# Substitutions in a nanobody against a sigma-70 region 2 domain protein

The target was an RNA polymerase sigma-70 region 2 domain-containing protein from an Actinomycetes bacterium, possibly just one domain of it. The site was mostly helical, with aromatic and aliphatic side chains alongside arginines and loop glycines.

Target sequence: MPGDRLSATPHRCPGFVTDLVLRCADGEEEALGRLVDLFLPWVLGVVGEASSLMTDALAVEAFGRMWREAPGFDPKLGGAVAWVLEQARLTRVDTLRRGGLRSATAGD

Starting nanobody: EVQLVESGGGLVQAGESLRLSCAASGSIQNAPIVGWYRQPPGKQREGVAAIGDDNDTAYAESVKGRFAISKANAKNTVYLQMNSLRPEDTAVYYCKVFRGISIYWGQGTQVTVSS

The predicted pose of the binder on its target:
């Protein structure tokens, strides 16, 4: 279970971002806030562009995705920085599909 | 306070390479993220590459396989090796270091890739 790694002795002082993602997986809302502080400019760059009407909402969705998906993060399978940025990329992809439909209705 | 000085930009032809350097006035070994961002003409700033304090790396999709970020902790320097450059890589490139609650930016270095 992913939680078992989080409840045991920290594995050799995981990197700062790895620690934040693991703490998100444990339900620590403060860790998500720290991810926002670290990654907001990057996430805005990934999700923003043509339709800036929704750029802040897209960033919120990206961090929401990180929160929801953190329990599935496994540091043995990949690095935390890469994982965080992949969540932002996936949010853009998913939101562009939905946003095309929702943008046609003017974001109502 | 950390000061950052980017260098290595310039005018190159498509397909050529450049190596950007970012010299930091203080230690970057434990900085949670050190990264490169760019602002193309008329566009928003976008992330290019990042490296964490445990040396994991991440890249924008548009540069994967072409760009490589690295750091030399003994020199407090971050590098961005840019290969197979394209006209769309034209931008001002910025180094960024996160330290605690503080965010530090360099002044930027211009990269121009002509076709």
């Amino acid at each position: 279970m992913p939680g078992d790694r989080l409840s045991a002795t920290p594995h050799r002082c995981p990197g700062f971002v790895t620690d934040l993602v693991l703490r998100c997986a444990d339900g620590e809302e403060e860790a998500l806030g720290r991810l926002v502080d670290l990654f907001l400019p990057w996430v805005l760059g990934v999700v923003g562009e043509a339709s800036s009407l929704m750029t802040d909402a897209l960033a919120v969705e990206a961090f929401g995705r990180m929160w929801r998906e953190a329990p599935g993060f496994d540091p043995k399978l990949g690095g935390a920085v890469a994982w965080v940025l992949e969540q932002a990329r996936l949010t853009r992809v998913d939101t562009l599909r939905r946003g095309g439909l929702r943008s046609a209705t003017a974001g109502d | 306070e950390v000061q950052l000085v980017e260098s290595g930009g310039g005018l190159v032809q498509a397909g050529e390479s450049l190596r950007l350097s970012c010299a930091a006035s203080g230690s970057i070994q434990n900085a949670p993220i050190v990264g490169w961002y760019r602002q193309p003409p008329g566009k928003q700033r976008e992330g290019v590459a990042a490296i964490g304090d445990d040396n994991d790396t991440a890249y924008a999709e548009s540069v994967k396989g072409r760009f490589a970020i690295s750091k030399a902790n003994a020199k407090n320097t971050v590098y961005l090796q840019m290969n197979s450059l394209r006209p769309e890589d034209t931008a001002v490139y910025y180094c960024k270091v996160f330290r605690g609650i503080s965010i530090y930016w360099g002044q930027g270095t211009q990269v121009t890739v002509s076709s």

All structures and binding effects here were model predictions, and experiments might show otherwise. Numbering runs sequentially along each chain, without an antibody scheme. Every substitution was made in the nanobody and compared with the incumbent, the best design up to that point.

## Round 1: Pro32Asn

Pro32Asn, in CDR1, left predicted affinity about unchanged and was not kept. Proline lay against the target's Phe16 and Leu38, whereas asparagine reached only Phe16. The salt bridge from framework Glu61 to target Arg89 also disappeared, at no evident net cost.

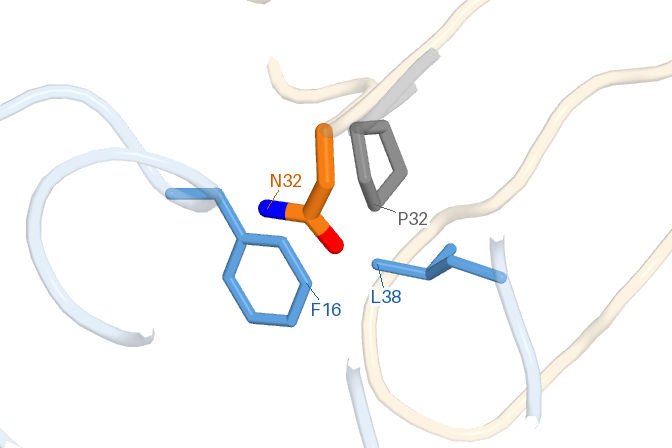
Pro32Asn beside Phe16 and Leu38, with the old side chain gray, the new one orange and target residues blue. Throughout, dashed lines are the polar contacts of just the one model drawn; only those that persist from model to model count as bonds in the text.

## Round 2: Ala58Thr

Ala58Thr, in CDR2, gave a poorer predicted binder. Alanine nestled against the target's Val81, Ala82 and Leu85, but the variant could not be placed reliably. Threonine's branching close to the backbone may have fitted badly there.

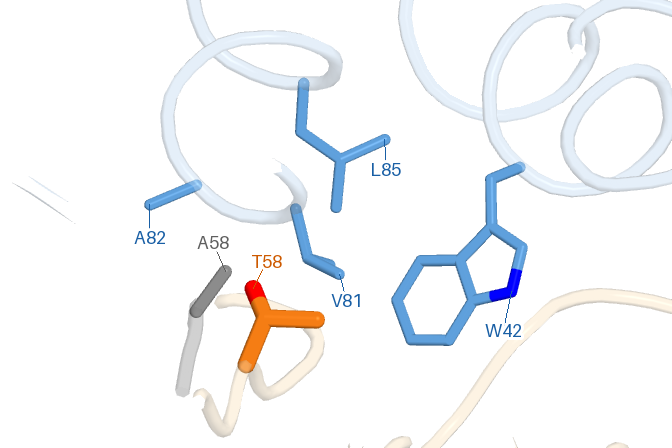
Ala58Thr with target Trp42, Val81, Ala82 and Leu85.

## Round 3: Asp56Lys

With Asp56Lys, in CDR2, predicted affinity decreased. Aspartate touched target Gly79 and Val81 and hydrogen-bonded to the backbone of Ala80 and Val81, while the lysine variant had no dependable pose. Exposed amides at the start of a helix welcome a carboxylate, so a positive charge was probably a poor match.

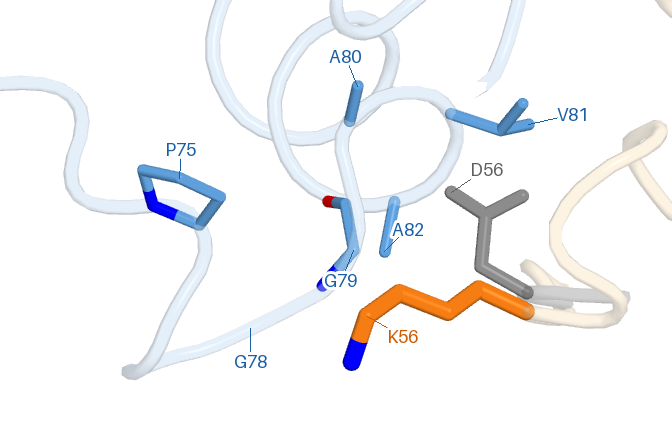
Asp56Lys laid onto the earlier design's pose, near target Gly79, Ala80, Val81 and Ala82.

## Round 4: Ala50Leu

Ala50Leu, in CDR2, was predicted to be roughly neutral and was set aside. Leucine kept alanine's contact with target Trp42 and added Phe39 and Val81, while the nanobody's Glu61 lost its salt bridge. There was apparently room, but filling it brought no net benefit.

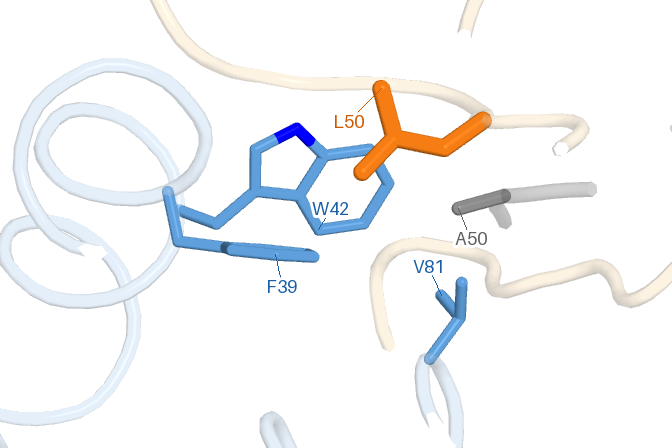
Ala50Leu with target Phe39, Trp42 and Val81.

## Round 5: Ala58Asp

Ala58Asp made little predicted difference, and the incumbent stayed. Aspartate retained target Ala82 and Leu85, let go of Val81 and paired with Arg89, which Glu61 released. One salt bridge seemed simply to replace another. Size alone was thus unlikely to explain the threonine result.

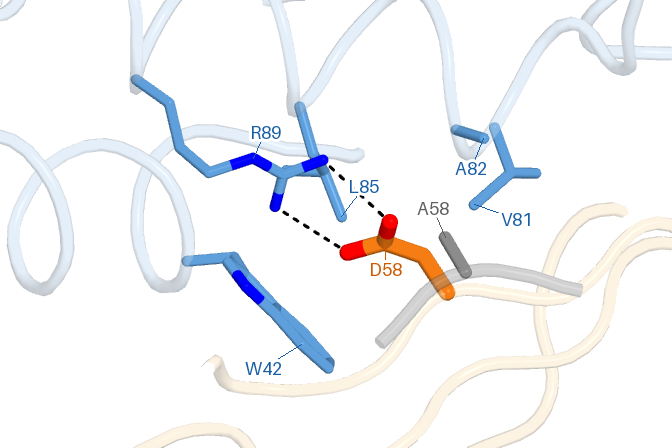
Ala58Asp with target Val81, Ala82, Leu85 and Arg89.

## Round 6: Ile103Val

Ile103Val, in CDR3, had essentially no predicted effect and was not retained. Isoleucine grazed the target's Asp37 and valine grazed its Pro41, suggesting a peripheral position. The nanobody's Glu61 again lost its salt bridge.

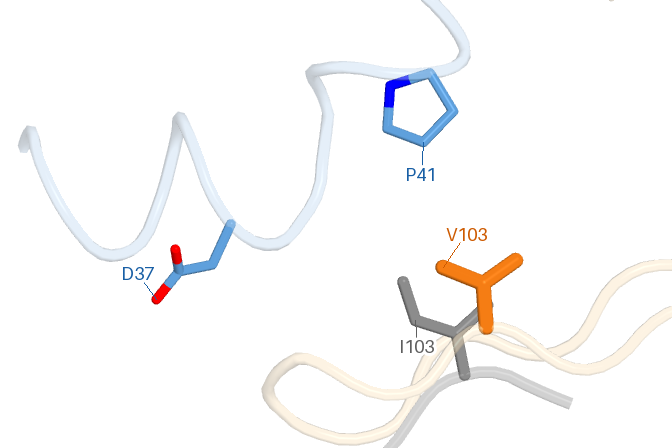
Ile103Val near target Asp37 and Pro41.

## Round 7: Gly52Pro, Asp56Glu and Gly100Ser

Together, Gly52Pro and Asp56Glu in CDR2 and Gly100Ser in CDR3 were expected to hurt binding. The glycines had only brushed target Val81 and Arg34, respectively, while Asp56 supplied backbone hydrogen bonds. No trustworthy pose emerged, and the cost could not be assigned to any one change.

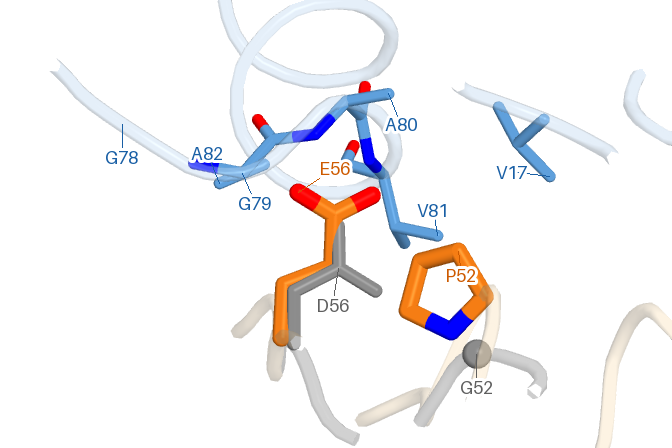
Asp56Glu and Gly52Pro laid onto the earlier design's pose, near target Val17 and Gly78 through Ala82.

## Round 8: Ile101Asp

Ile101Asp, in CDR3, increased predicted affinity and became the incumbent. Isoleucine had no consistent partner, whereas aspartate formed a salt bridge with target Arg34, plausibly putting an idle position to use. Elsewhere, the nanobody's Lys96 gained a hydrogen bond to the backbone of target Leu38, and Glu61 parted from Arg89.

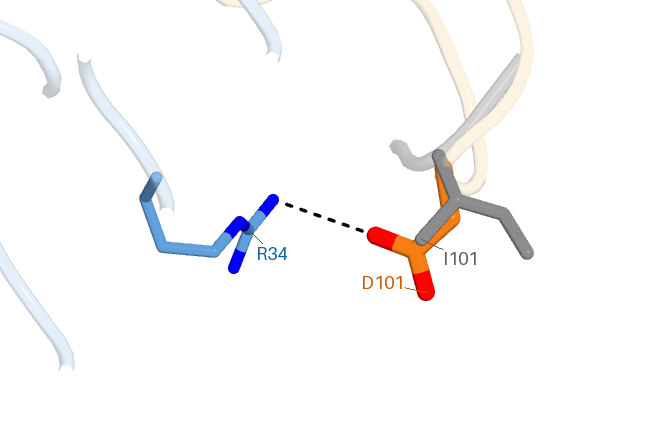
Ile101Asp with target Arg34.

## Round 9: Asp56Glu

Asp56Glu on its own gave a much poorer predicted binder. Glutamate held on to target Gly79 and the Ala80 backbone but lost both the packing and the hydrogen bond at Val81. Framework Tyr37 also left target Pro41. In this pose, the extra methylene probably put the carboxylate out of register.

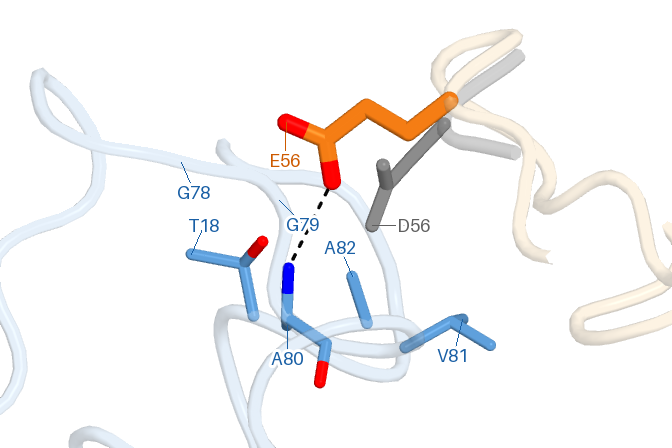
Asp56Glu with target Thr18 and Gly78 through Ala82.

## Round 10: Pro32Asn

Pro32Asn, now alongside Asp101, had a negative predicted effect. As before, target Leu38 was lost and Phe16 kept. This time the nanobody's Asp53 also stopped packing against Phe16, and Lys96 lost its recently acquired hydrogen bond. Those additional losses may explain why a once neutral change became costly.

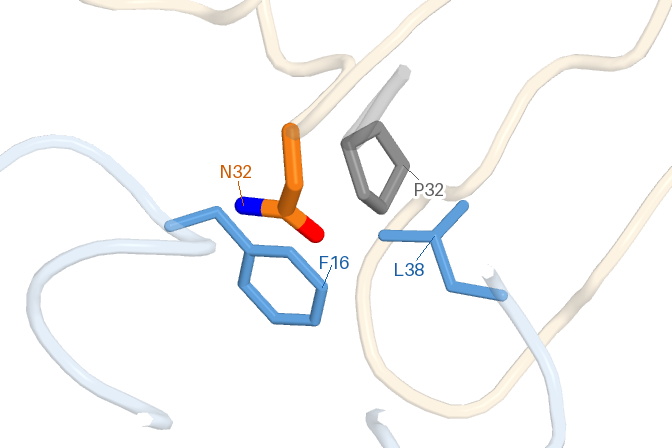
Pro32Asn with target Phe16 and Leu38.

## Round 11: Pro32Arg, Asp101Glu and Ile103Leu

Predicted affinity fell with the combination of Pro32Arg, Asp101Glu and Ile103Leu. Arginine kept target Phe16 but not Leu38, glutamate preserved the bridge to Arg34, and leucine made no lasting contact. The nanobody also lost Lys96's hydrogen bond and Phe98's contact with target Asp37. The pattern resembled round 10, though no single substitution could be blamed.

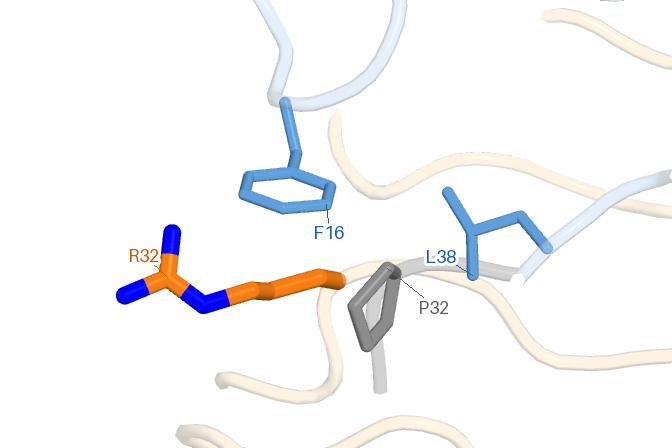
Pro32Arg with target Phe16 and Leu38.

## Round 12: Asp53Lys

Asp53Lys, in CDR2, was expected to hurt binding severely. Aspartate rested on target Gly15 and Phe16 and hydrogen-bonded to the Phe16 backbone. The variant's placement was uncertain, but lysine presumably could not stand in for a short hydrogen-bond acceptor.

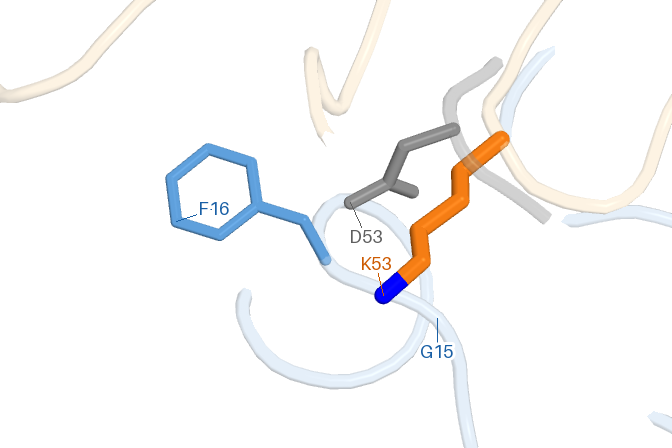
Asp53Lys with target Gly15 and Phe16.

## Round 13: Asp54Phe

The predicted effect of Asp54Phe, in CDR2, was strongly negative. Aspartate lay against target Gly15, and the variant had no convincing pose. That modest contact did not explain so large a loss, though a bulky ring may have crowded the target's loop.

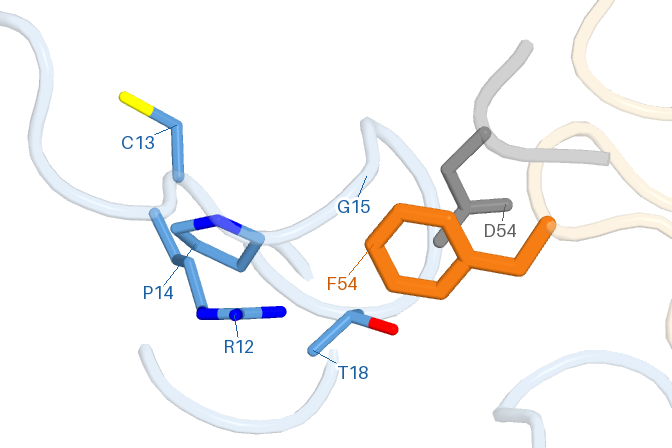
Asp54Phe with target Arg12 through Gly15 and Thr18.

## Round 14: Pro32Asn, Ile33Leu and Gly52Phe

Pro32Asn and Ile33Leu in CDR1, combined with Gly52Phe, gave a far better predicted binder that became the incumbent. Where glycine had scarcely reached target Val81, phenylalanine packed against Val17, Leu38, Phe39 and Val81. Leu33 kept Leu38 but gave up Phe39 and Val81, and Asn32 again touched only Phe16.

The pose shifted. The nanobody's Tyr37 gained a hydrogen bond to target Trp42, Ala58 settled against that same ring, and Phe98 reached Phe16. Asp56, however, lost Gly79 and its backbone hydrogen bonds. Burying the new ring was a plausible source of the gain, but the substitutions were not tested separately in this combination.

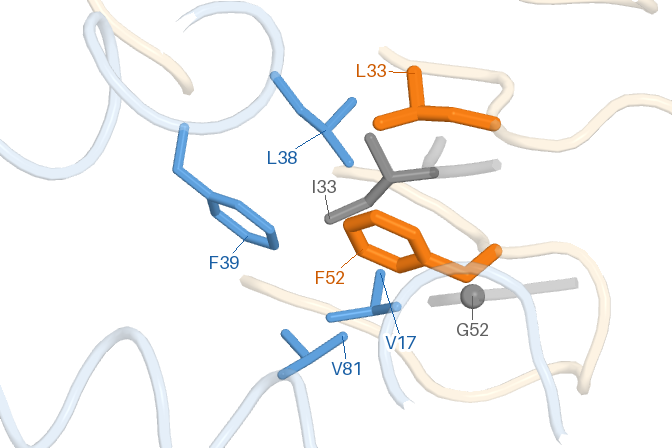
Gly52Phe and Ile33Leu with target Val17, Leu38, Phe39 and Val81.

## Round 15: Asp56Glu

Asp56Glu in this new background increased predicted affinity and was carried forward. Aspartate had been left merely touching target Val81. Glutamate kept that contact, regained Gly79 and hydrogen-bonded to the backbone of Ala80, Val81 and Ala82. The extra length that was costly in round 9 apparently now spanned a gap opened by the shift.

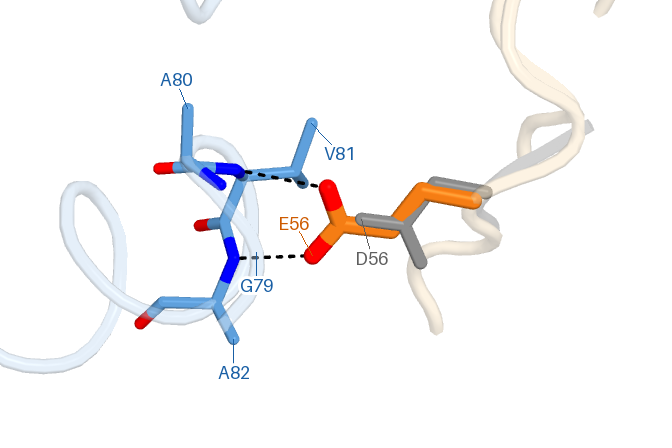
Asp56Glu with target Gly79, Ala80, Val81 and Ala82.

## Round 16: Phe52Ile

Phe52Ile sharply decreased predicted affinity. Isoleucine kept target Val81 and picked up Phe16 but lost Val17, Leu38 and Phe39, while the nanobody's Asp54 came away from Gly15. Hydrophobicity alone seemed insufficient here, and the ring's reach and flat shape probably mattered.

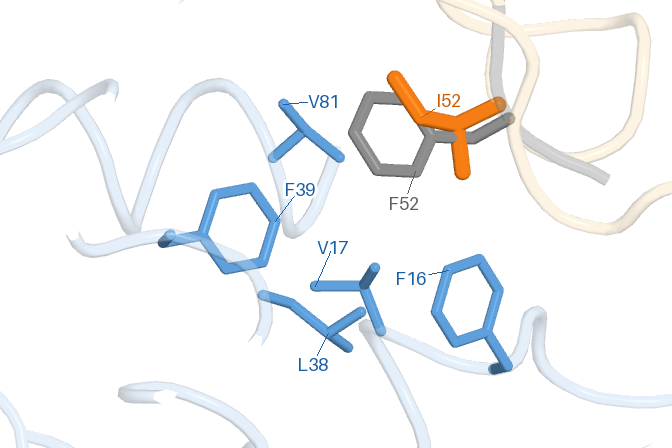
Phe52Ile with target Phe16, Val17, Leu38, Phe39 and Val81.

## Round 17: Asp53Thr, Thr57Ala and Asp101Glu

Asp53Thr, Thr57Ala and Asp101Glu together made a much poorer predicted binder, with no reliable pose. In the incumbent, Asp53 still bonded to the backbone of target Phe16, whereas Thr57 in CDR2 only skimmed Val81 and Asp101 by now only skimmed Arg34. Losing Asp53 was the likeliest cause, given round 12, but it was not isolated.

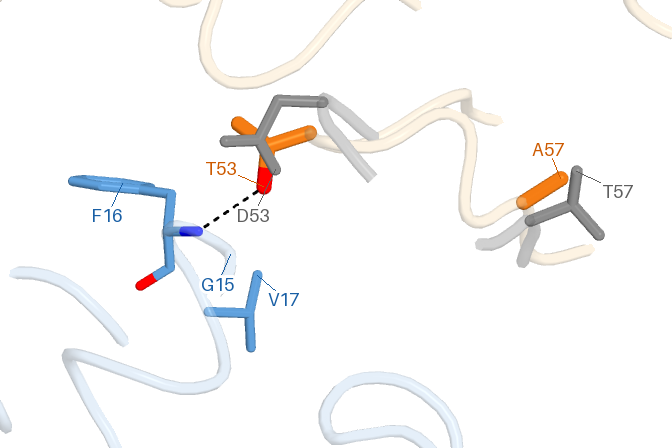
Asp53Thr and Thr57Ala with target Gly15, Phe16 and Val17.

## The resulting design

The best design came from round 15 and carried Pro32Asn, Ile33Leu, Gly52Phe, Asp56Glu and Ile101Asp. It was a far better predicted binder than the starting nanobody, with a confidently modelled interface.

Final nanobody: EVQLVESGGGLVQAGESLRLSCAASGSIQNANLVGWYRQPPGKQREGVAAIFDDNETAYAESVKGRFAISKANAKNTVYLQMNSLRPEDTAVYYCKVFRGDSIYWGQGTQVTVSS

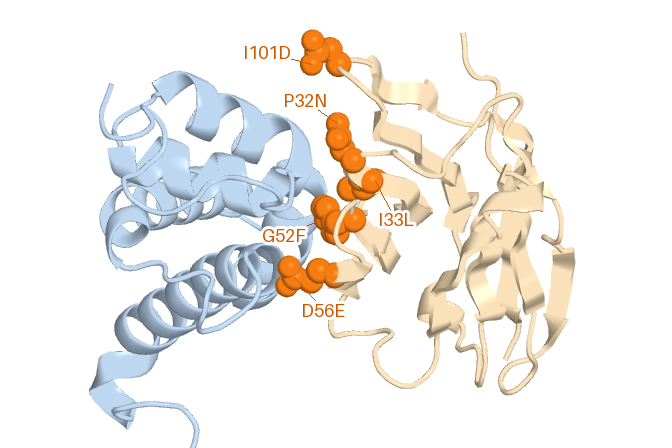
The whole final complex, with the target pale blue, the nanobody pale orange and side chains that differ from the start as orange spheres.

## What this target wants from a binder

The predictions favored an interface built around CDR2. An aromatic ring at nanobody position 52 covered the target's hydrophobic patch of Val17, Leu38, Phe39 and Val81. Acidic side chains on either side met target backbone: Asp53 at Phe16, and position 56 at Ala80 through Ala82. The preferred length at 56 depended on the pose, with aspartate favored before the shift and glutamate after it.

In support, the nanobody's Tyr37, Ala50 and Ala58 surrounded target Trp42, while Asn32, Leu33 and Phe98 covered Phe16 and Leu38. Salt bridges looked secondary. Asp101 was favored when introduced, but its pairing with Arg34 faded. Glu61's bridge to Arg89 came and went, ending up present with the nanobody's like-charged Lys64 nearby.

The predictions argued against lysine at 53 or 56, phenylalanine at 54, threonine at 58 and isoleucine in place of Phe52. They also favored retesting a rejected substitution once the pose had moved.